User: What surface of the target does this minibinder cover? The target is a YiiX/YebB-like N1pC/P60 family cysteine hydrolase from Niallia.

Target sequence: MAAATYTYPGTKVIAKAGDILVTNSTSSSGFAGHAGIVTSNGIMFSSIANTKANPRNLSLKDWFSKYNNTKVVRINSSTKAKTAANWATSYVRNHANASYSITTNLKGLDPTYCSKIVWQAYVLGGTGVFDNRSVGIKVPYNLLYKGYYKGVTPKRVALIGSNFGANTSSNL

Starting binder: QPLSEAELRRVRELYRRLEAGDTEGIDVEEAHRFVSSALERVSKASNSPEAKRLMKMQSHQLMRLDPLIAARQ

Structure prediction before any mutation:
């Protein structure tokens, strides 16, 4: 029996738990870019939009129906990626009342914002992938900086649509 | 106004410097704290088109400041 899978549009890349999604759309974030993390089932993602006010697991089909341009980042540890995916899935379930706000409180669970959920999934999930001493706001585009990732090698496994973001060798 | 005139001038000058790659003399951790705090204040105060434009500018500043902080380590 094959489990349901999702292939990123225009690619042969099958989505995996913990994949990081970054789009240059601002429609769901209120600031530059939007972010999500692929759930353990590989066909949904965890995030929060500034217009709907609570964390959600949504289908990957919905992501690509809304956003023209996406970069997908995958780390070279499936164990750490699954751990982060499980944290985010549980967060959405256990904190369904959390509200959207862009806040400097990076460690608090409520309020939250899109890239904060992704950052917390990898940090509060205990993976060590992002530096837990970080402060301030983590914008979606920060997730595309290679230097953020500790103890793992991040790769851009897919680019859907047009390229975007900082044009340096240190970015994905 | 969520930001004073002095704070707005600082945000715009920092944006110009980061876009130009002119980062010498910037206390990058302090600059990141300043921009993060400013972004939070703007986001809470207004939904106006001007506030949204300012938040996008500040988001790009944070995108550029974080690598500079990481490079110091």
């Amino acid at each position: 029996m094959a489990a349901a899978t999702y292939t990123y549009p225009g690619t042969k890349v099958i989505a995996k738990a913990g994949d990081i999604l970054v789009t240059n759309s601002t429609s769901s974030s209120g600031f530059a870019g939007h972010a999500g993390i692929v759930t353990s089932n590989g066909i949904m993602f965890s995030s929060i939009a500034n217009t709907k006010a609570n964390p959600r697991n949504l289908s990957l089909k919905d992501w690509f129906s809304k956003y023209n341009n996406t970069k997908v980042v995958r780390i070279n540890s499936s164990t750490k990626a699954k751990t982060a995916a499980n944290w985010a899935t549980s967060y959405v379930r256990n904190h369904a009342n959390a509200s959207y706000s862009i806040t400097t409180n990076l460690k608090g669970l409520d309020p939250t914002y899109c890239s904060k959920i992704v950052w917390q999934a990898y940090v509060l999930g205990g993976t060590g992938v992002f530096d837990n001493r970080s402060v301030g706001i983590k914008v979606p585009y920060n997730l595309l900086y290679k230097g953020y990732y500790k103890g793992v090698t991040p790769k851009r496994v897919a680019l859907i649509g047009s390229n975007f973001g900082a044009n340096t060798s240190s970015n994905l | 106004q969520p930001l004073s005139e002095a704070e707005l001038r600082r945000v715009r000058e920092l944006y110009r410097r980061l876009e130009a790659g002119d980062t010498e003399g910037i206390d990058v951790e302090e600059a990141h704290r300043f921009v993060s705090s400013a972004l939070e204040r703007v986001s809470k105060a207004s939904n106006s088109p001007e506030a949204k434009r300012l938040m996008k500018m500040q988001s790009h500043q944070l995108m550029r400041l974080d690598p500079l902080i990481a490079a110091r380590q």

Advisor: It covers target loops around F31, I102 to T104 and G136 to V139, plus a neighboring patch containing Y141, N142, Y145 and Y148. The binder's second helix lies against I102 to T104, G136 and I137, while its third runs from F31 to the tyrosines. Every structure and binding verdict here comes from computation, not experiment. Each mutant is compared with the parent, the best design so far.

User: What does S36T+L39W do in the binder's second helix?

Advisor: It ranks far worse. In the parent, S36 hydrogen-bonds to the backbone of target I137, and L39 nestles against I102 and I137. The mutant has no reliable docked position. A branched threonine or bulky tryptophan may crowd this area.

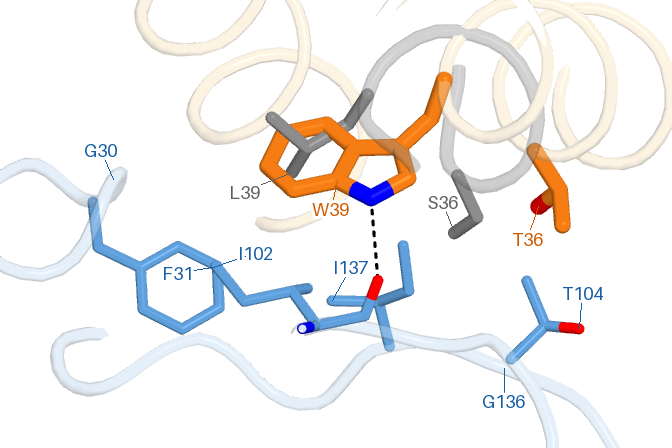
S36T+L39W near target I102, G136 and I137, with old side chains gray, new ones orange and target residues blue. Here and below, any dashes link polar atoms that lie close in one sampled model; some don't hold up in repeat predictions, and the text doesn't count them.

User: How about E40L+M55L?

Advisor: This is computed to be strongly unfavorable. Leucine cannot make binder E40's hydrogen bonds to target T103 and T104, and contacts I102 and I137 instead. L55 rests on target G30, which methionine only grazes. The binder shifts and loses S36's backbone bond, suggesting that the new nonpolar contacts do not replace the polar anchors.

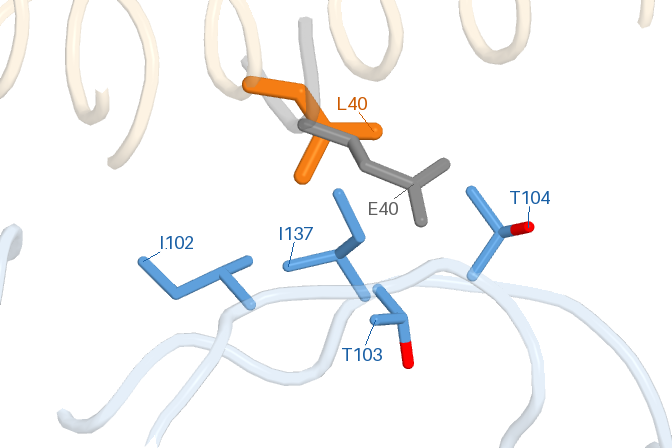
E40L with target I102, T103, T104 and I137.

User: And L62F+A70D, in the third helix?

Advisor: The pair is predicted to impair binding severely. Binder L62 normally lies against target I137 and V139, and A70 against Y145, but the mutant's placement is uncertain. The ring may be too large, or the aspartate poorly suited to an aromatic neighbor.

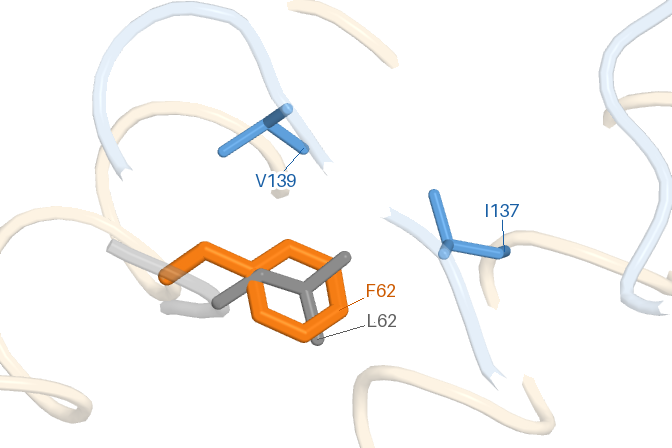
L62F with target I137 and V139.

User: What happens with E40F+S43Q?

Advisor: It ranks much worse, and no dependable complex emerges. Phenylalanine removes the carboxylate that bonds to the target's threonines, while glutamine needs more room than binder S43 occupies against I102. Either could be responsible.

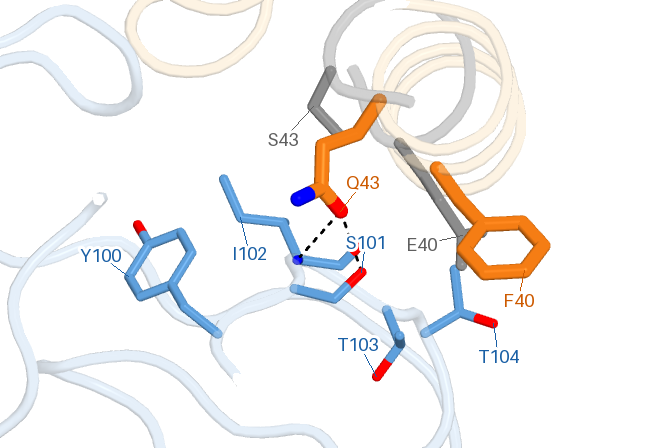
E40F+S43Q beside target Y100 through T104.

User: What about M55L+M63K?

Advisor: The computed effect is very unfavorable, leaving the docking unresolved. Binder M55 is peripheral, but M63 leans on target Y141, where a positive charge may be costly. M55L's contribution cannot be separated out.

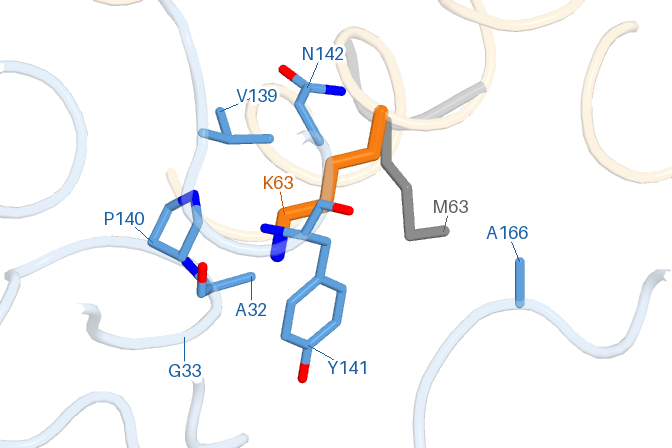
M63K overlaid on the parent's pose, near target V139, Y141 and N142.

User: How does S43V+M63L compare?

Advisor: Far worse in the ranking. Binder V43 retains contact with target I102 and adds F31, while L63 meets Y145 instead of Y141. The binder moves, parting L39 from I102 and breaking E40's bond to T103. These branched side chains may fit only at the expense of the original alignment.

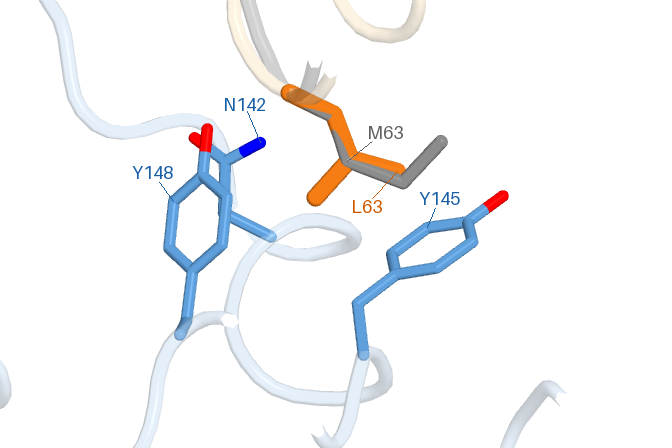
M63L near target N142, Y145 and Y148, with the old binder overlaid on the new pose.

User: What is predicted for K44N+P67F?

Advisor: Greatly impaired binding. In the parent, binder K44 just brushes target S101 and I102, and P67 sits against Y145. Phenylalanine could in principle stack on that tyrosine, but no trustworthy arrangement appears, so the cause stays unclear.

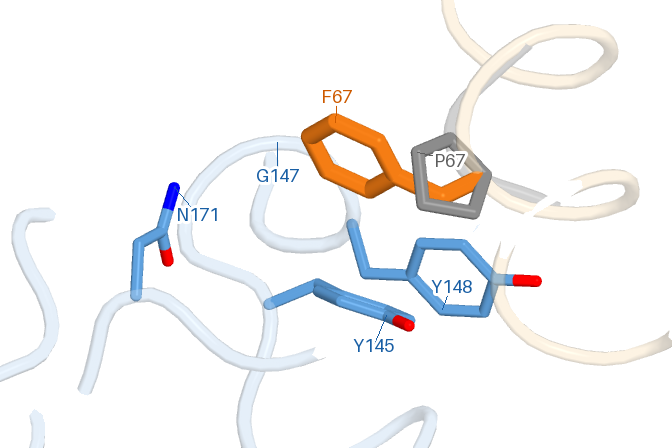
P67F with target Y145, G147, Y148 and N171.

User: And E40K+A70V?

Advisor: This mutant ranks worse. Binder K40 only skims target I102 and T103, without glutamate's hydrogen bonds, and V70 contacts Y148 rather than Y145. S36 and S59 also lose contact with G136 and F31, respectively. Lysine cannot accept hydrogen bonds from the threonines, which plausibly contributes.

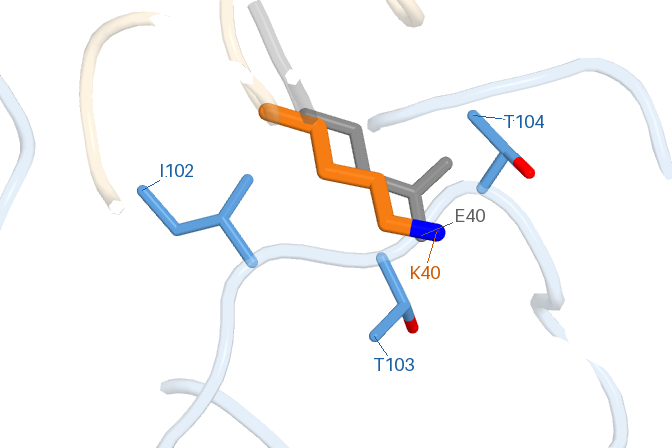
E40K with target I102, T103 and T104.

User: What does E40S+S59P do?

Advisor: It is computed to be highly unfavorable, with no settled binding position. Serine is probably too short to reproduce E40's bonds. Binder S59 normally touches target F31 and bonds to the backbone of A32, and proline both removes that hydroxyl and risks kinking the third helix.

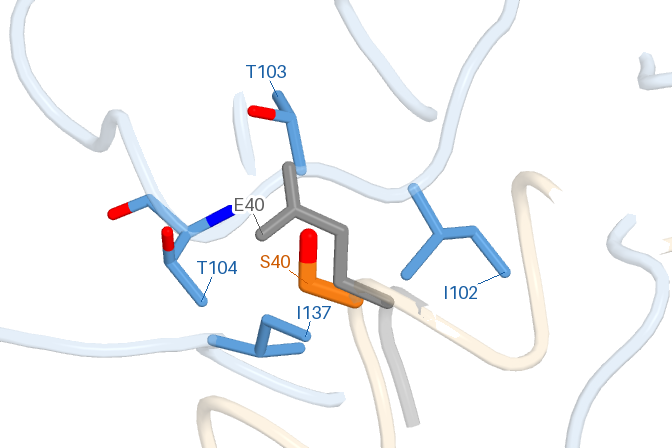
E40S overlaid on the parent's pose, near target I102, T103 and T104.

User: How does L62Y+D66V fare?

Advisor: It ranks far below the parent and cannot be placed reliably. Binder D66 forms a salt bridge with target K138 and hydrogen bonds with N142 and Y148, all beyond valine's chemistry. Tyrosine may also overfill L62's place against I137 and V139.

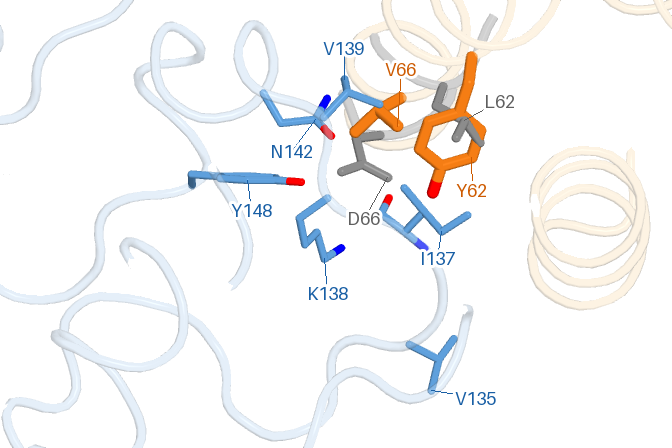
L62Y+D66V overlaid on the parent's pose, near target I137, K138, V139 and N142.

User: What about D66S+P67E?

Advisor: Binding is predicted to be sharply impaired, and the docking is uncertain. Serine gives up the charge that pairs with target K138, while glutamate replaces the proline beside Y145. Losing the salt bridge is a reasonable suspect, though this mutant cannot establish that.

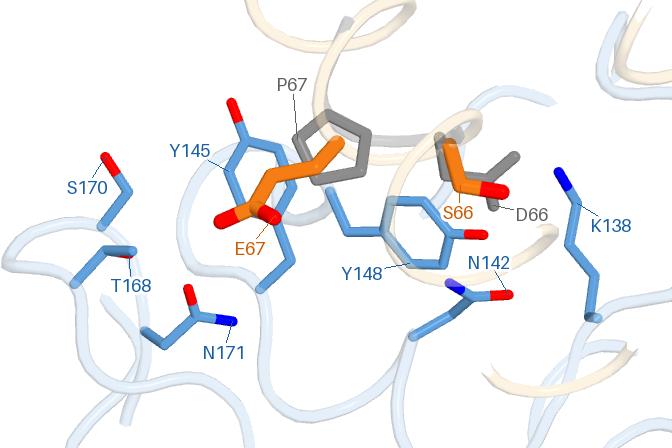
D66S+P67E overlaid on the parent's pose, near target K138, N142, Y145 and Y148.

User: And L62Y+D66Q?

Advisor: It too ranks far worse, without a credible bound arrangement. Glutamine can hydrogen-bond but cannot form a salt bridge with target K138. Since L62Y is present again, the ring and the missing charge remain competing explanations.

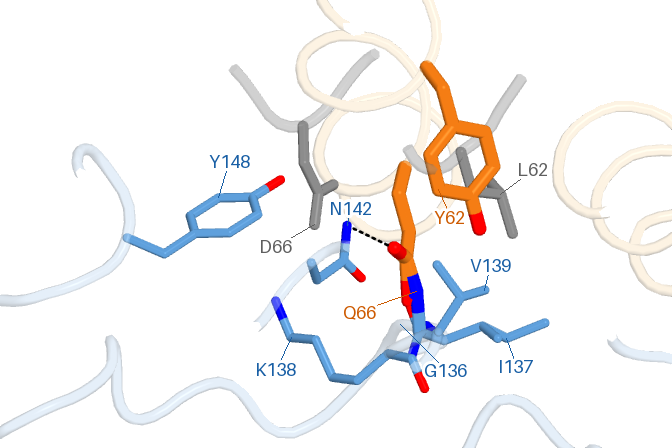
L62Y+D66Q with target I137, K138, V139, N142 and Y148.

User: What happens with M63H+P67E?

Advisor: It is predicted to improve binding and becomes the parent. Binder H63 keeps methionine's contact with target Y141, touches S169, and adds hydrogen bonds to N142 and the backbone of T168 and S169. E67 still lies against Y145. Elsewhere, M55 settles on G30 and S59 loses its bond to A32.

Histidine may suit the polar groups around Y141, and replacing proline may steady the helix, but neither effect is isolated. Evidently E67 can be accommodated, which strengthens the suspicion against D66S earlier.

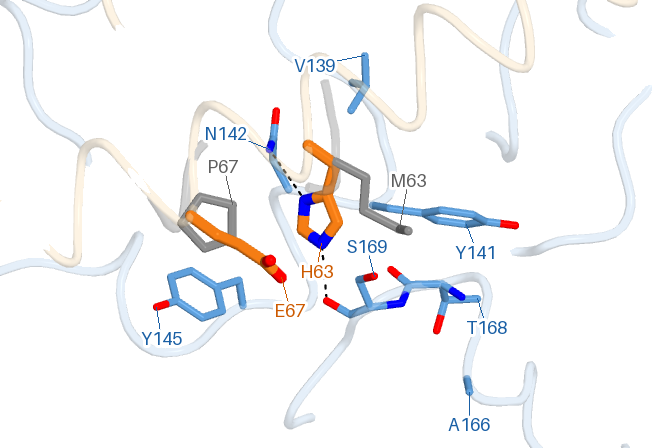
M63H+P67E with target Y141, N142, Y145, T168 and S169.

User: On that parent, what does L39N+N47T do?

Advisor: It ranks much worse, with no dependable docking. Binder L39 sits among target F31, I102 and I137, a hydrophobic cluster where asparagine's amide would probably be poorly satisfied. N47, in a binder loop, has no stable target contact, making L39N the likelier cause.

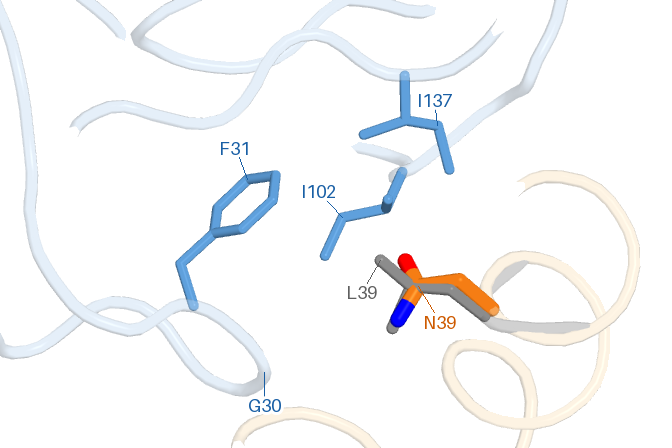
L39N overlaid on the parent's pose, near target F31, I102 and I137.

User: How about H60D+R64I?

Advisor: That is computed to be unfavorable. In this parent, binder H60 touches target A32 and Y141 and bonds to the backbone of N167, while R64 grazes S169. Neither replacement holds a steady contact, and H63 loses its bond to T168. The shorter side chains seem to loosen this edge.

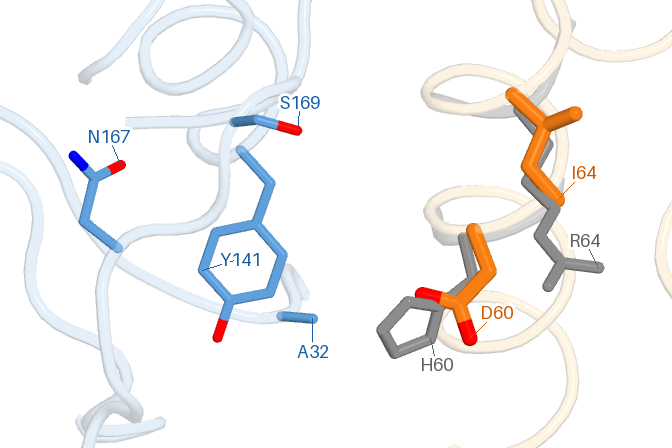
H60D+R64I with target A32, Y141, N167 and S169.

User: And M55I+S59K?

Advisor: The prediction is a large impairment of binding, with no clear placement. Binder M55 rests on target G30, and S59 now only brushes F31, A32 and V139. Light contact need not mean spare room, so lysine may crowd that loop. Isoleucine also favors helices less than methionine does.

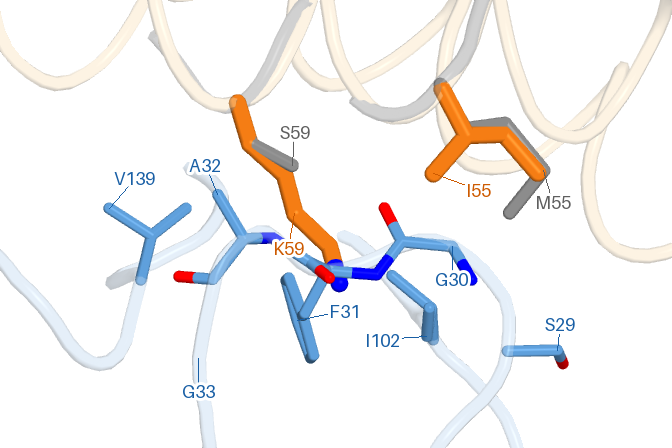
M55I+S59K overlaid on the parent's pose, near target G30, F31, A32 and V139.

User: What does H63Q+D66E do?

Advisor: It ranks better and is carried forward as the parent. Binder E66 keeps the salt bridge to target K138 and adds one to R133, still touching N142 and Y148 but without aspartate's hydrogen bond to N142. Q63 stays against Y141 but lacks histidine's hydrogen bonds, so those appear dispensable. H60's contacts and E40's bond to T103 also disappear. Glutamate's longer reach to R133 is a plausible source of the gain, although both substitutions arrive together.

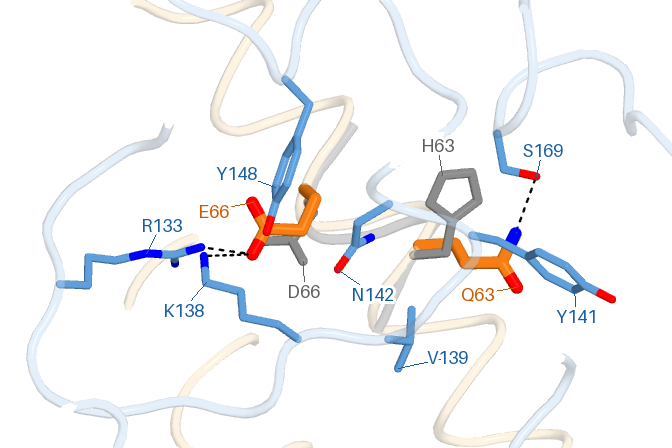
H63Q+D66E with target R133, K138, Y141, N142 and Y148.

User: How does H60F+A70I fare?

Advisor: It is computed to be strongly unfavorable, and its docking is unresolved. In the parent, binder H60 now has no lasting contact and A70 only skims target Y145 and G147. Added bulk might interfere, but such sparse contacts do not explain the result.

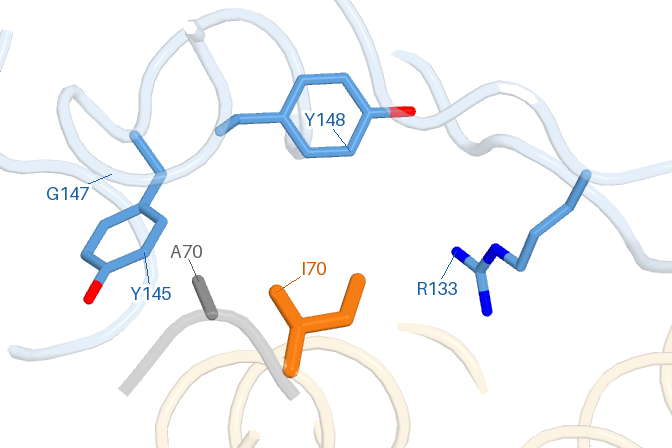
A70I overlaid on the parent's pose, near target R133, Y145, G147 and Y148.

User: Which design is best overall?

Advisor: The one carrying M63Q+D66E+P67E relative to the start. It ranks far better than the starting binder, and its interface is predicted with confidence.

Final binder: QPLSEAELRRVRELYRRLEAGDTEGIDVEEAHRFVSSALERVSKASNSPEAKRLMKMQSHQLQRLEELIAARQ

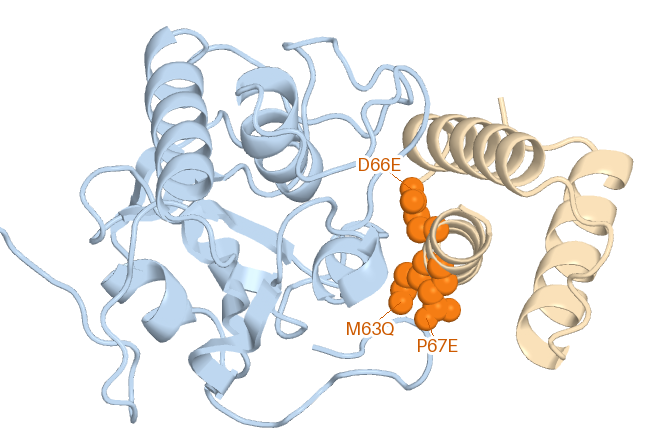
The whole final complex, with the target pale blue, the binder pale orange and side chains that differ from the start as orange spheres.

User: So what does this target want from a binder?

Advisor: The predictions favor aliphatic contacts around target I137, supported by acidic side chains and hydrogen bonds. Binder L39 and L62 supply the nonpolar surface. Small serines at 36 and 43 fit against the loops, with S36 bonding to the backbone of I137 and S43 touching I102. E40 engages T103 and T104, hydrogen-bonding to the latter.

On the third helix, they favor an acid at 66, with glutamate reaching both R133 and K138. Position 63 suits an uncharged side chain that stays against Y141, glutamine in the best design, and glutamate at 67 fits beside Y145. At the edges, binder H32 meets G136, M55 meets G30, and Q73 bonds to K150.

They argue against aromatic rings at 39 or 62, asparagine at 39, replacing E40, removing the charge at 66, lysine or leucine at 63, and enlarging S43, S59 or A70. Because every mutant pairs substitutions, these preferences are inferences, and whether any design really binds remains unknown.